Nanobody substitutions at the NrdH-redoxin interface

The target is an NrdH-redoxin from the FCB group of bacteria, possibly a single domain of it: MKKVTIYSKPDCHLCDIAKERVLNVQKRVPFELEMVDIRGTQVLFDRYCEKIPVVAIDEQEIFVYRVSEKVLEKKLQE

The starting binder is a 122-residue nanobody (VHH): QVQLVESGGGLVQAGGSLRLSCAASGSIGRILFMGWYRQAPGKQRELVAVISSRGITRYADSVEGRSTISSDNAKNTVYLQLSSLKPEDTAVYYCNAEVLSRDEEGIRYDYWGQGTQVTVSS

Folding the sequences together gives this model.
Amino acid sequence: MKKVTIYSKPDCHLCDIAKERVLNVQKRVPFELEMVDIRGTQVLFDRYCEKIPVVAIDEQEIFVYRVSEKVLEKKLQE
Amino acid sequence: QVQLVESGGGLVQAGGSLRLSCAASGSIGRILFMGWYRQAPGKQRELVAVISSRGITRYADSVEGRSTISSDNAKNTVYLQLSSLKPEDTAVYYCNAEVLSRDEEGIRYDYWGQGTQVTVSS
């Protein structure tokens, strides 16, 4: 089963939209979802502070800022 | 497509300095980040430094205090100044650009240069 990770933080409008779209895809395609708050460590914050949301599949970063449901669904079935 | 050309590598004595350059060409308008990675023989490629289009920088711990990444946006070029070089810094240094896809919203790609050898002798 593939794992989708969303790197985000609170008070991030694009992050909310990305999560909603990822959750919509999850209704159709099974995967494990992990939400990571980049404020959790300095390493995460330094890596992602200008780059959220990031959506990764099995630790490979696929989307930055925005997520297409169609493209995500396609990538999950590859 | 983005092409990246590195220069400035070579042989240097321990304690010395080098300035690496990376010039970007092609579809450069959608570059988000440029940076430098390195790979020593038998090791995995590791981050050295990255700079955003807004000038925000990040460094690996191993080079912090001994390196400076900077950009010349007019020339689409980034520089890595390395100082107080150690034999452990010997590696092939690769330029990287993170680019947003023009065609697929949100999709990102990495582009890599060919690498430039840095050899630090004791």

The site on the target centres on the stretch from Glu61 to Ser68, which runs from a strand into a loop, and on a second loop carrying Cys49, Glu50 and Lys51. Helices supply Arg21, Phe45, Asp46, Arg47, Val71 and Lys75. In the starting design, the binder's CDR3 lies along the target strand, CDR2 faces Asp46, Arg47 and Glu50, and CDR1 touches Glu50, Lys51 and Tyr65. Residues are numbered sequentially along each chain, with no antibody numbering scheme.

All structures and outcomes here are computed from models of the interface, and none is measured. Each variant is built on the best design so far, called the current lead, and compared with it.

1. The variant carries p.Arg108Tyr in CDR3. Arg108 lies against the target's Glu61, Ile62 and Val64, near the like-charged Lys51. It forms a salt bridge with Glu61, a hydrogen bond to that residue's backbone, and a backbone-to-backbone hydrogen bond with Ile62. On this prediction, the substitution would make binding much weaker, and it is dropped. The model finds no reliable pose, so the new contacts are unknown. A rigid, neutral ring is probably a poor replacement for a flexible chain with a charged, hydrogen-bonding tip.

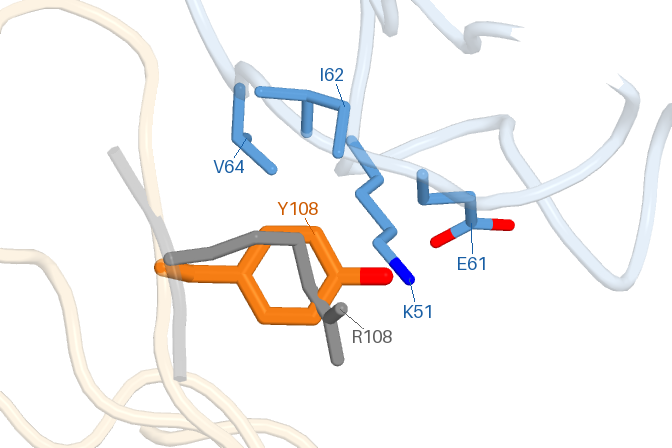
The binder's p.Arg108Tyr laid onto the earlier pose, with the old side chain in gray, the new one in orange, and target Lys51, Glu61, Ile62 and Val64 in blue. Only one of the repeated predictions is pictured each time, with dashes for its possible hydrogen bonds; the description keeps to bonds found in a majority of the models.

2. The substitution is p.Gly106Ser in CDR3, where glycine makes a backbone-to-backbone hydrogen bond with the target's Val64. The variant is expected to bind far less avidly than the current lead, and Gly106 stays. The complex cannot be modelled with confidence. Glycine fits tight spaces and adopts backbone angles that other residues resist, and either property may be needed to bring the two backbones together.

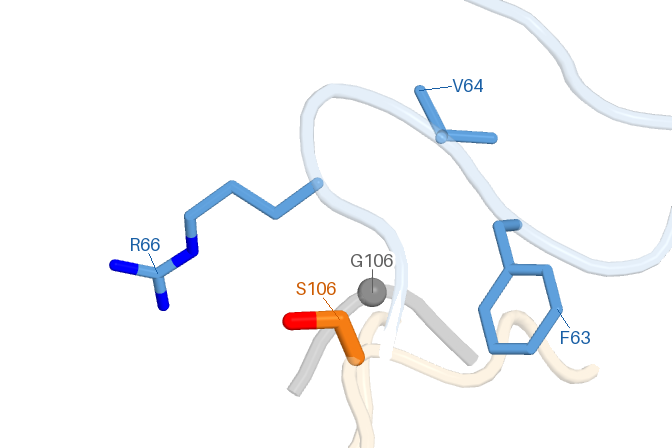
The binder's p.Gly106Ser with target Phe63, Val64 and Arg66.

3. In p.Ile107Val, CDR3 loses a methylene group from a side chain that rests on the target's Phe63 and Val71. The predicted change in binding is an increase, and the variant becomes the current lead. Valine keeps both contacts, while the binder's Glu104 now reaches Val71 and its Arg108 reaches Phe63. The smaller side chain may let the loop settle closer while still covering this hydrophobic patch.

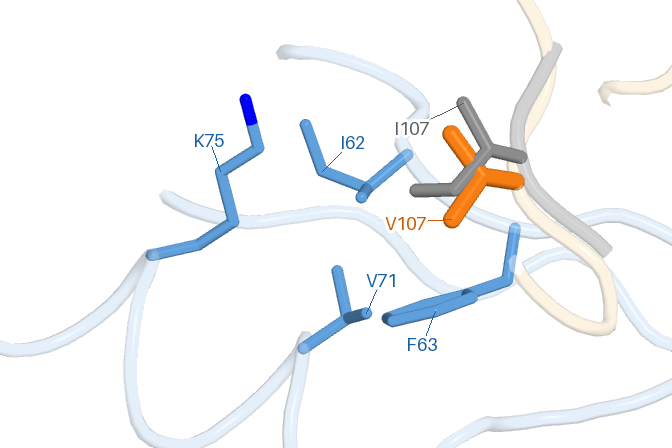
The binder's p.Ile107Val with target Ile62, Phe63, Val71 and Lys75.

4. The variant carries p.Ile56Arg in CDR2, where isoleucine sits against the target's Glu50. By this prediction, binding would be stronger, and Arg56 is carried forward. Arginine touches both Cys49 and Glu50, and the binder's Ser52 regains a hydrogen bond to Glu50 seen in the starting design. A long, positive side chain plausibly suits this acidic area better than a hydrocarbon one, although no salt bridge from Arg56 appears in this model.

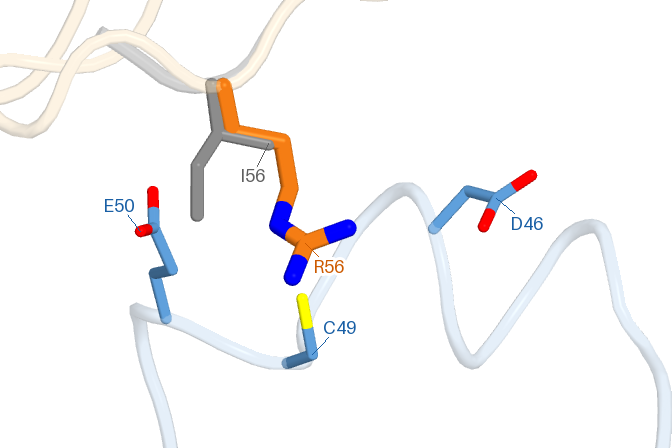
The binder's p.Ile56Arg with target Asp46, Cys49 and Glu50, the earlier binder laid onto the new pose.

5. This variant combines p.Glu105Trp and p.Arg108Asn in CDR3. Glu105 forms a salt bridge with the target's Arg21 and leans on Arg66, while Arg108 hydrogen-bonds to the backbones of Glu61 and Ile62 and touches Val64. The pair is predicted to bind far less avidly than the current lead, and neither substitution is kept. No dependable pose emerges. Shortening residue 108 could be enough to explain this, but the effect of the bulky tryptophan cannot be separated from it.

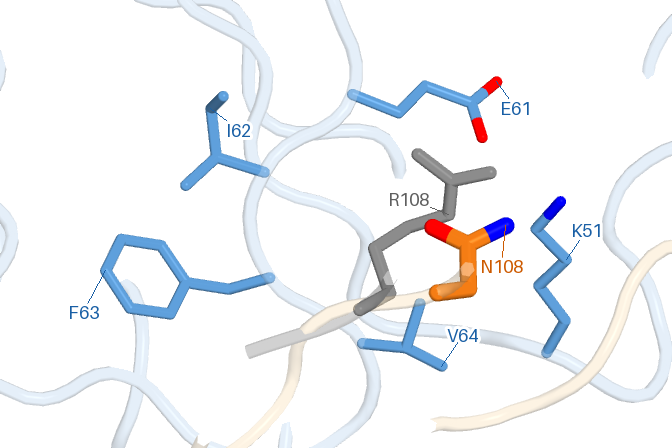
The binder's p.Arg108Asn with target Lys51, Glu61, Ile62, Phe63 and Val64.

6. The substitution p.Glu105Gln keeps the shape but removes the charge of the CDR3 residue that meets the target's Arg21 and Arg66. The computed effect on binding is a decrease, so Glu105 remains. Glutamine still touches Arg66 and makes a neutral hydrogen bond to Arg21 in place of the salt bridge. Elsewhere, the binder's Arg58 loses contact with the target's Arg47. Either change could contribute, so the result does not establish that position 105 needs a charge.

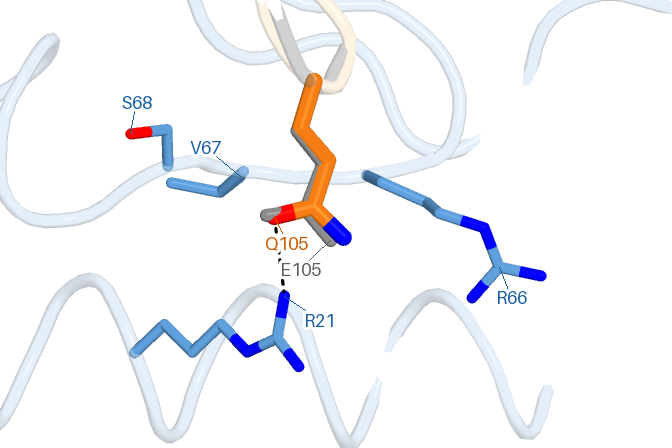
The binder's p.Glu105Gln with target Arg21, Arg66, Val67 and Ser68.

7. In p.Arg108Lys, another positive residue replaces the arginine lying along the target's Glu61, Ile62 and Val64. The prediction is that binding would be weaker, and the lead is unchanged. Lysine forms a salt bridge with Glu61 and keeps the Ile62 backbone bond and the Val64 contact. However, it loses the hydrogen bond to the Glu61 backbone and the close fit against Glu61 and Ile62. Charge alone seems insufficient, and arginine's broad, flat guanidinium group probably matters too.

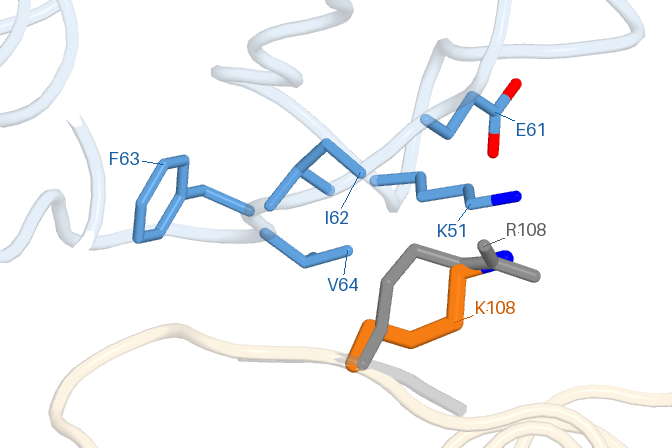
The binder's p.Arg108Lys with target Lys51, Glu61, Ile62, Phe63 and Val64.

8. The variant pairs p.Phe33Asp in CDR1 with p.Val107Leu in CDR3. Phe33 rests on the target's Lys51, and Val107 on Phe63 and Val71. This binder is expected to bind more avidly than the current lead and takes its place, with both substitutions. Asp33 forms a salt bridge with Lys51, and the binder's Arg108 is no longer close to that like charge. Leu107 only grazes Ile62, Phe63, Val71 and Lys75. Better charge pairing around Lys51 is the likelier source of the gain, but neither substitution is tested alone.

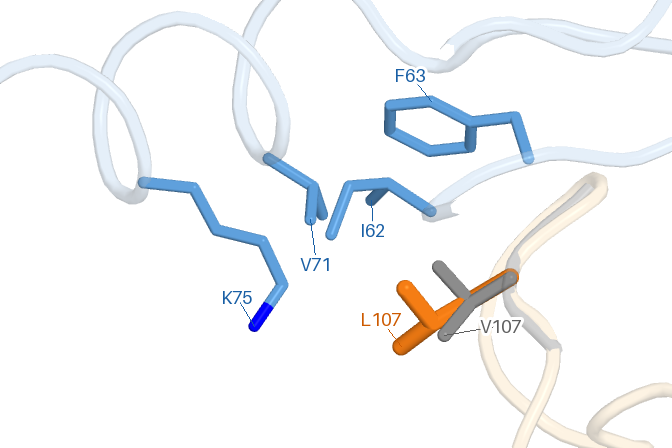
The binder's p.Val107Leu with target Ile62, Phe63, Val71 and Lys75.

9. The substitution is p.Arg30Tyr in CDR1, where arginine just brushes the target's Tyr65. Predicted binding shows essentially no change, and the lead keeps Arg30. Tyrosine makes no consistent contact with the target. The position appears too peripheral for either side chain to contribute much.

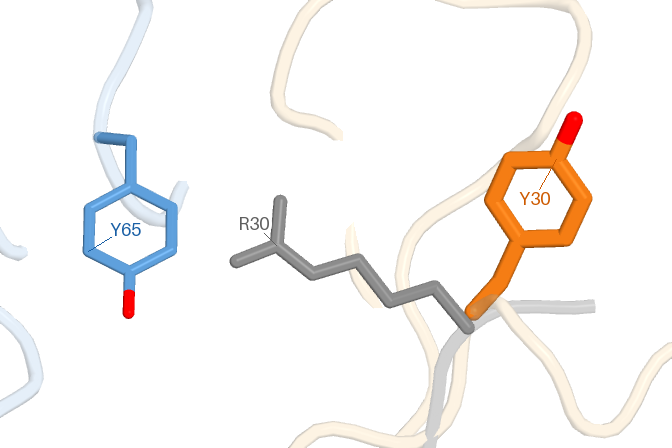
The binder's p.Arg30Tyr with target Tyr65.

10. This variant combines p.Arg58Lys in CDR2 with p.Leu107Arg in CDR3. Arg58 lies against the target's Asp46 and Arg47, and Leu107 lightly touches Ile62, Phe63, Val71 and Lys75. On this prediction, the pair would make binding much weaker, and it is discarded. The model cannot place the binder with confidence. An arginine on a hydrophobic patch beside the positive Lys75 is a plausible cause, though losing Arg58 may also count.

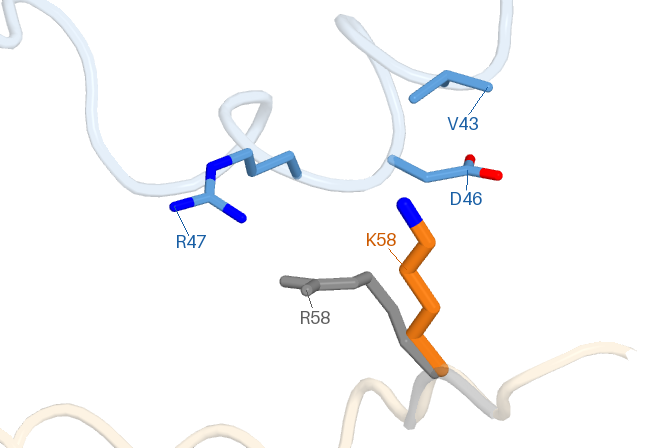
The binder's p.Arg58Lys laid onto the earlier pose, with target Val43, Asp46 and Arg47.

11. The variant carries p.Arg108Ile, at the CDR3 residue that hydrogen-bonds to the target's Glu61 and Ile62 backbones and touches Val64. It is predicted to bind far less avidly than the current lead and is set aside. Isoleucine still fits against all three residues and keeps the Ile62 backbone bond, but the bond to the Glu61 backbone is gone. Hydrophobic contact apparently cannot replace a positive, hydrogen-bonding group beside Glu61.

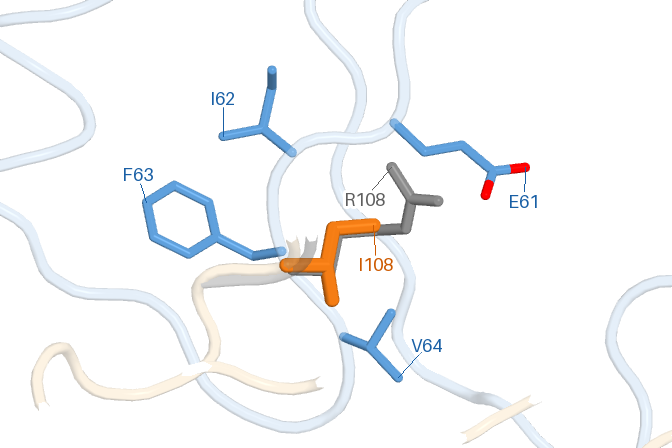
The binder's p.Arg108Ile with target Glu61, Ile62, Phe63 and Val64.

12. In p.Arg108Ser, a small polar residue replaces the same arginine along the target's Glu61, Ile62 and Val64. The computed change in binding is a large decrease, and Arg108 stays. Only the backbone bond with Ile62 survives, as serine is probably too short to reach the other partners. The series suggests that length, charge and hydrogen bonding act together here, and lysine, the closest mimic, loses least.

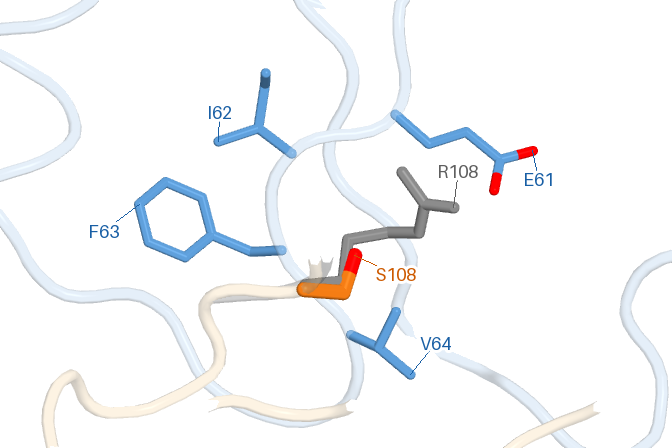
The binder's p.Arg108Ser with target Glu61, Ile62, Phe63 and Val64.

13. The substitution p.Glu105Pro replaces the CDR3 glutamate that pairs with the target's Arg21 and touches Arg66. By this prediction, binding would be about the same, and the lead is retained. Proline keeps the Arg66 contact without the salt bridge, and the binder's Leu107 sits more firmly on Phe63. The salt bridge therefore looks dispensable. Proline may compensate by stiffening the loop, which glutamine in variant 6 could not do.

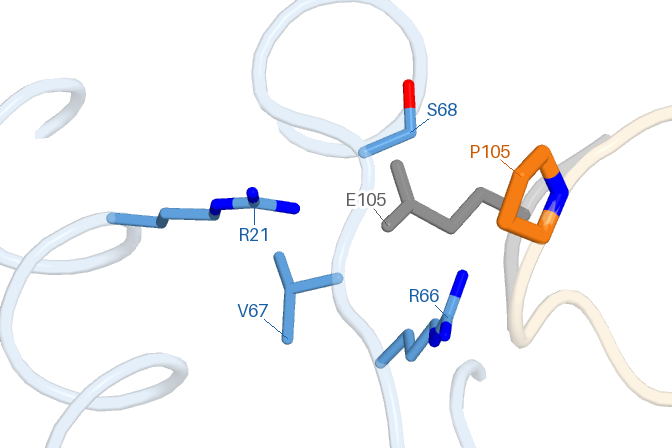
The binder's p.Glu105Pro with target Arg21, Arg66, Val67 and Ser68.

14. The variant pairs p.Glu98Asp and p.Leu107Glu in CDR3. Glu98 forms a salt bridge with the target's Lys51 near the like-charged Glu61, and Leu107 skims Ile62, Phe63, Val71 and Lys75. This binder is expected to bind less avidly than the current lead and is not kept. Asp98 has the same partners as Glu98, while Glu107 lies on Phe63 and Val71 and forms a salt bridge with Lys75. The binder's Glu105 leaves Arg21 and Arg66 to hydrogen-bond with Ser68. The loop shift, or the cost of placing a carboxylate on hydrophobic surface, may outweigh the new bridge, but a share for Asp98 cannot be excluded.

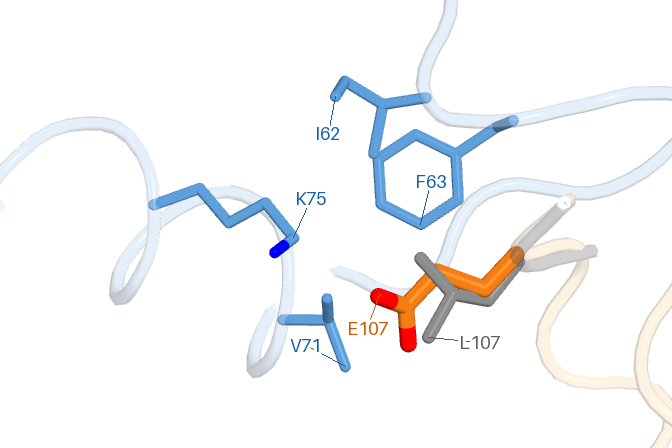
The binder's p.Leu107Glu with target Ile62, Phe63, Val71 and Lys75.

15. This variant combines p.Leu32Ala in CDR1 with p.Ser52Thr in CDR2. In the current lead, Leu32 rests on the target's Val64, and Ser52 hydrogen-bonds to Glu50. The predicted effect on binding is a large decrease, and both are dropped. Ala32 has no consistent contact, and Thr52 only grazes Glu50. The binder's Arg54, Arg56 and Leu100 lose their contacts with Glu50, Cys49 and Tyr65 respectively. Arg56 gains a salt bridge with Glu50, and Leu107 settles onto Phe63 and Val71, evidently without making up the loss. Both substitutions remove an interaction, so either could be responsible.

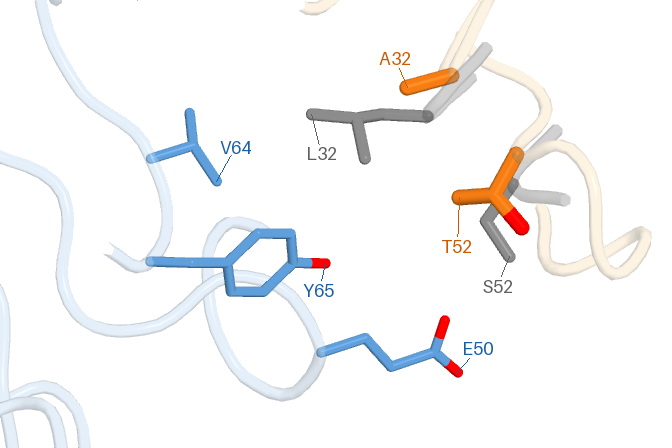
The binder's p.Leu32Ala and p.Ser52Thr with target Glu50, Val64 and Tyr65.

16. In p.Leu32Phe, an aromatic ring replaces the CDR1 leucine that touches the target's Val64. On this prediction, binding would be weaker, and Leu32 stays. Phenylalanine reaches Lys51 as well as Val64, and the binder's Leu107 sits more firmly on Phe63, but its Arg54 loses contact with Glu50. The contacts do not clearly explain the result, though the larger ring may nudge neighbouring loops out of place.

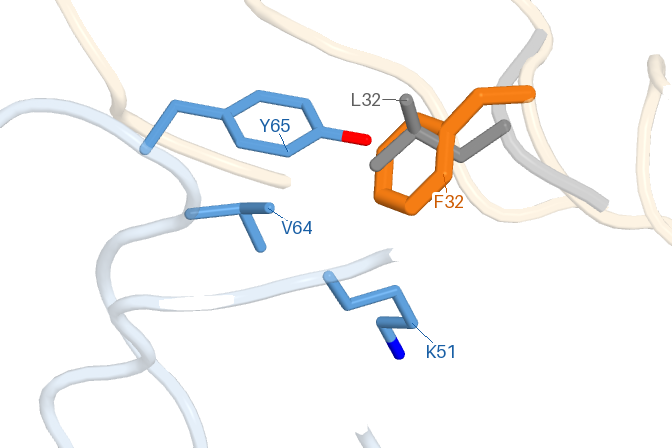
The binder's p.Leu32Phe with target Lys51, Val64 and Tyr65.

The best design overall is variant 8, which differs from the start by p.Phe33Asp, p.Ile56Arg and p.Ile107Leu. Its interface is modelled with confidence, and it is predicted to bind far more strongly than the starting nanobody.

Its sequence is: QVQLVESGGGLVQAGGSLRLSCAASGSIGRILDMGWYRQAPGKQRELVAVISSRGRTRYADSVEGRSTISSDNAKNTVYLQLSSLKPEDTAVYYCNAEVLSRDEEGLRYDYWGQGTQVTVSS

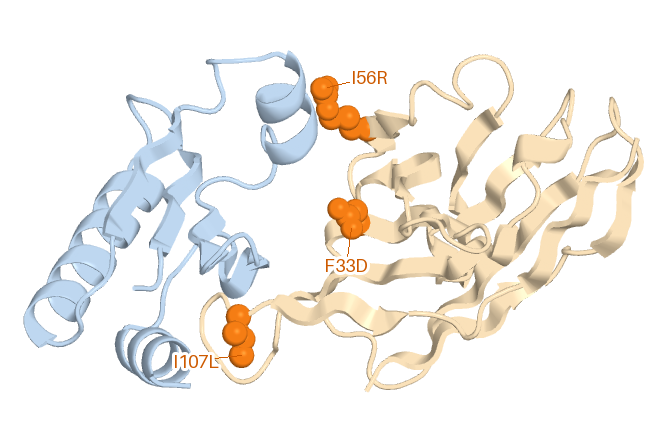
The whole final complex, with the target in pale blue, the binder in pale orange, and side chains that differ from the start as orange spheres.

Against this target, the predictions favor a CDR3 that pairs its backbone with Ile62 and Val64, using glycine at binder position 106 and arginine at 108. Serine at 106 and every replacement tried at 108 are best avoided. Position 107, facing the target's Phe63 and Val71, appears to suit an aliphatic residue such as valine or leucine. Charged residues there occur only in weaker-predicted double variants. Position 105 accepts glutamate or proline better than glutamine, and position 30 seems to matter little.

Around the target's other loop, the predictions favor complementary charges. The best design offers Asp33 and Glu98 to the target's Lys51. Its Arg56 lies on Cys49 and Glu50 and forms a salt bridge with Asp46, while Ser52, Arg54 and Arg58 complete the contact with Glu50, Asp46 and Arg47. A medium-sized hydrophobic residue, Leu32, is favored over phenylalanine against the target's Val64, and shrinking it while also altering Ser52 is predicted to be costly.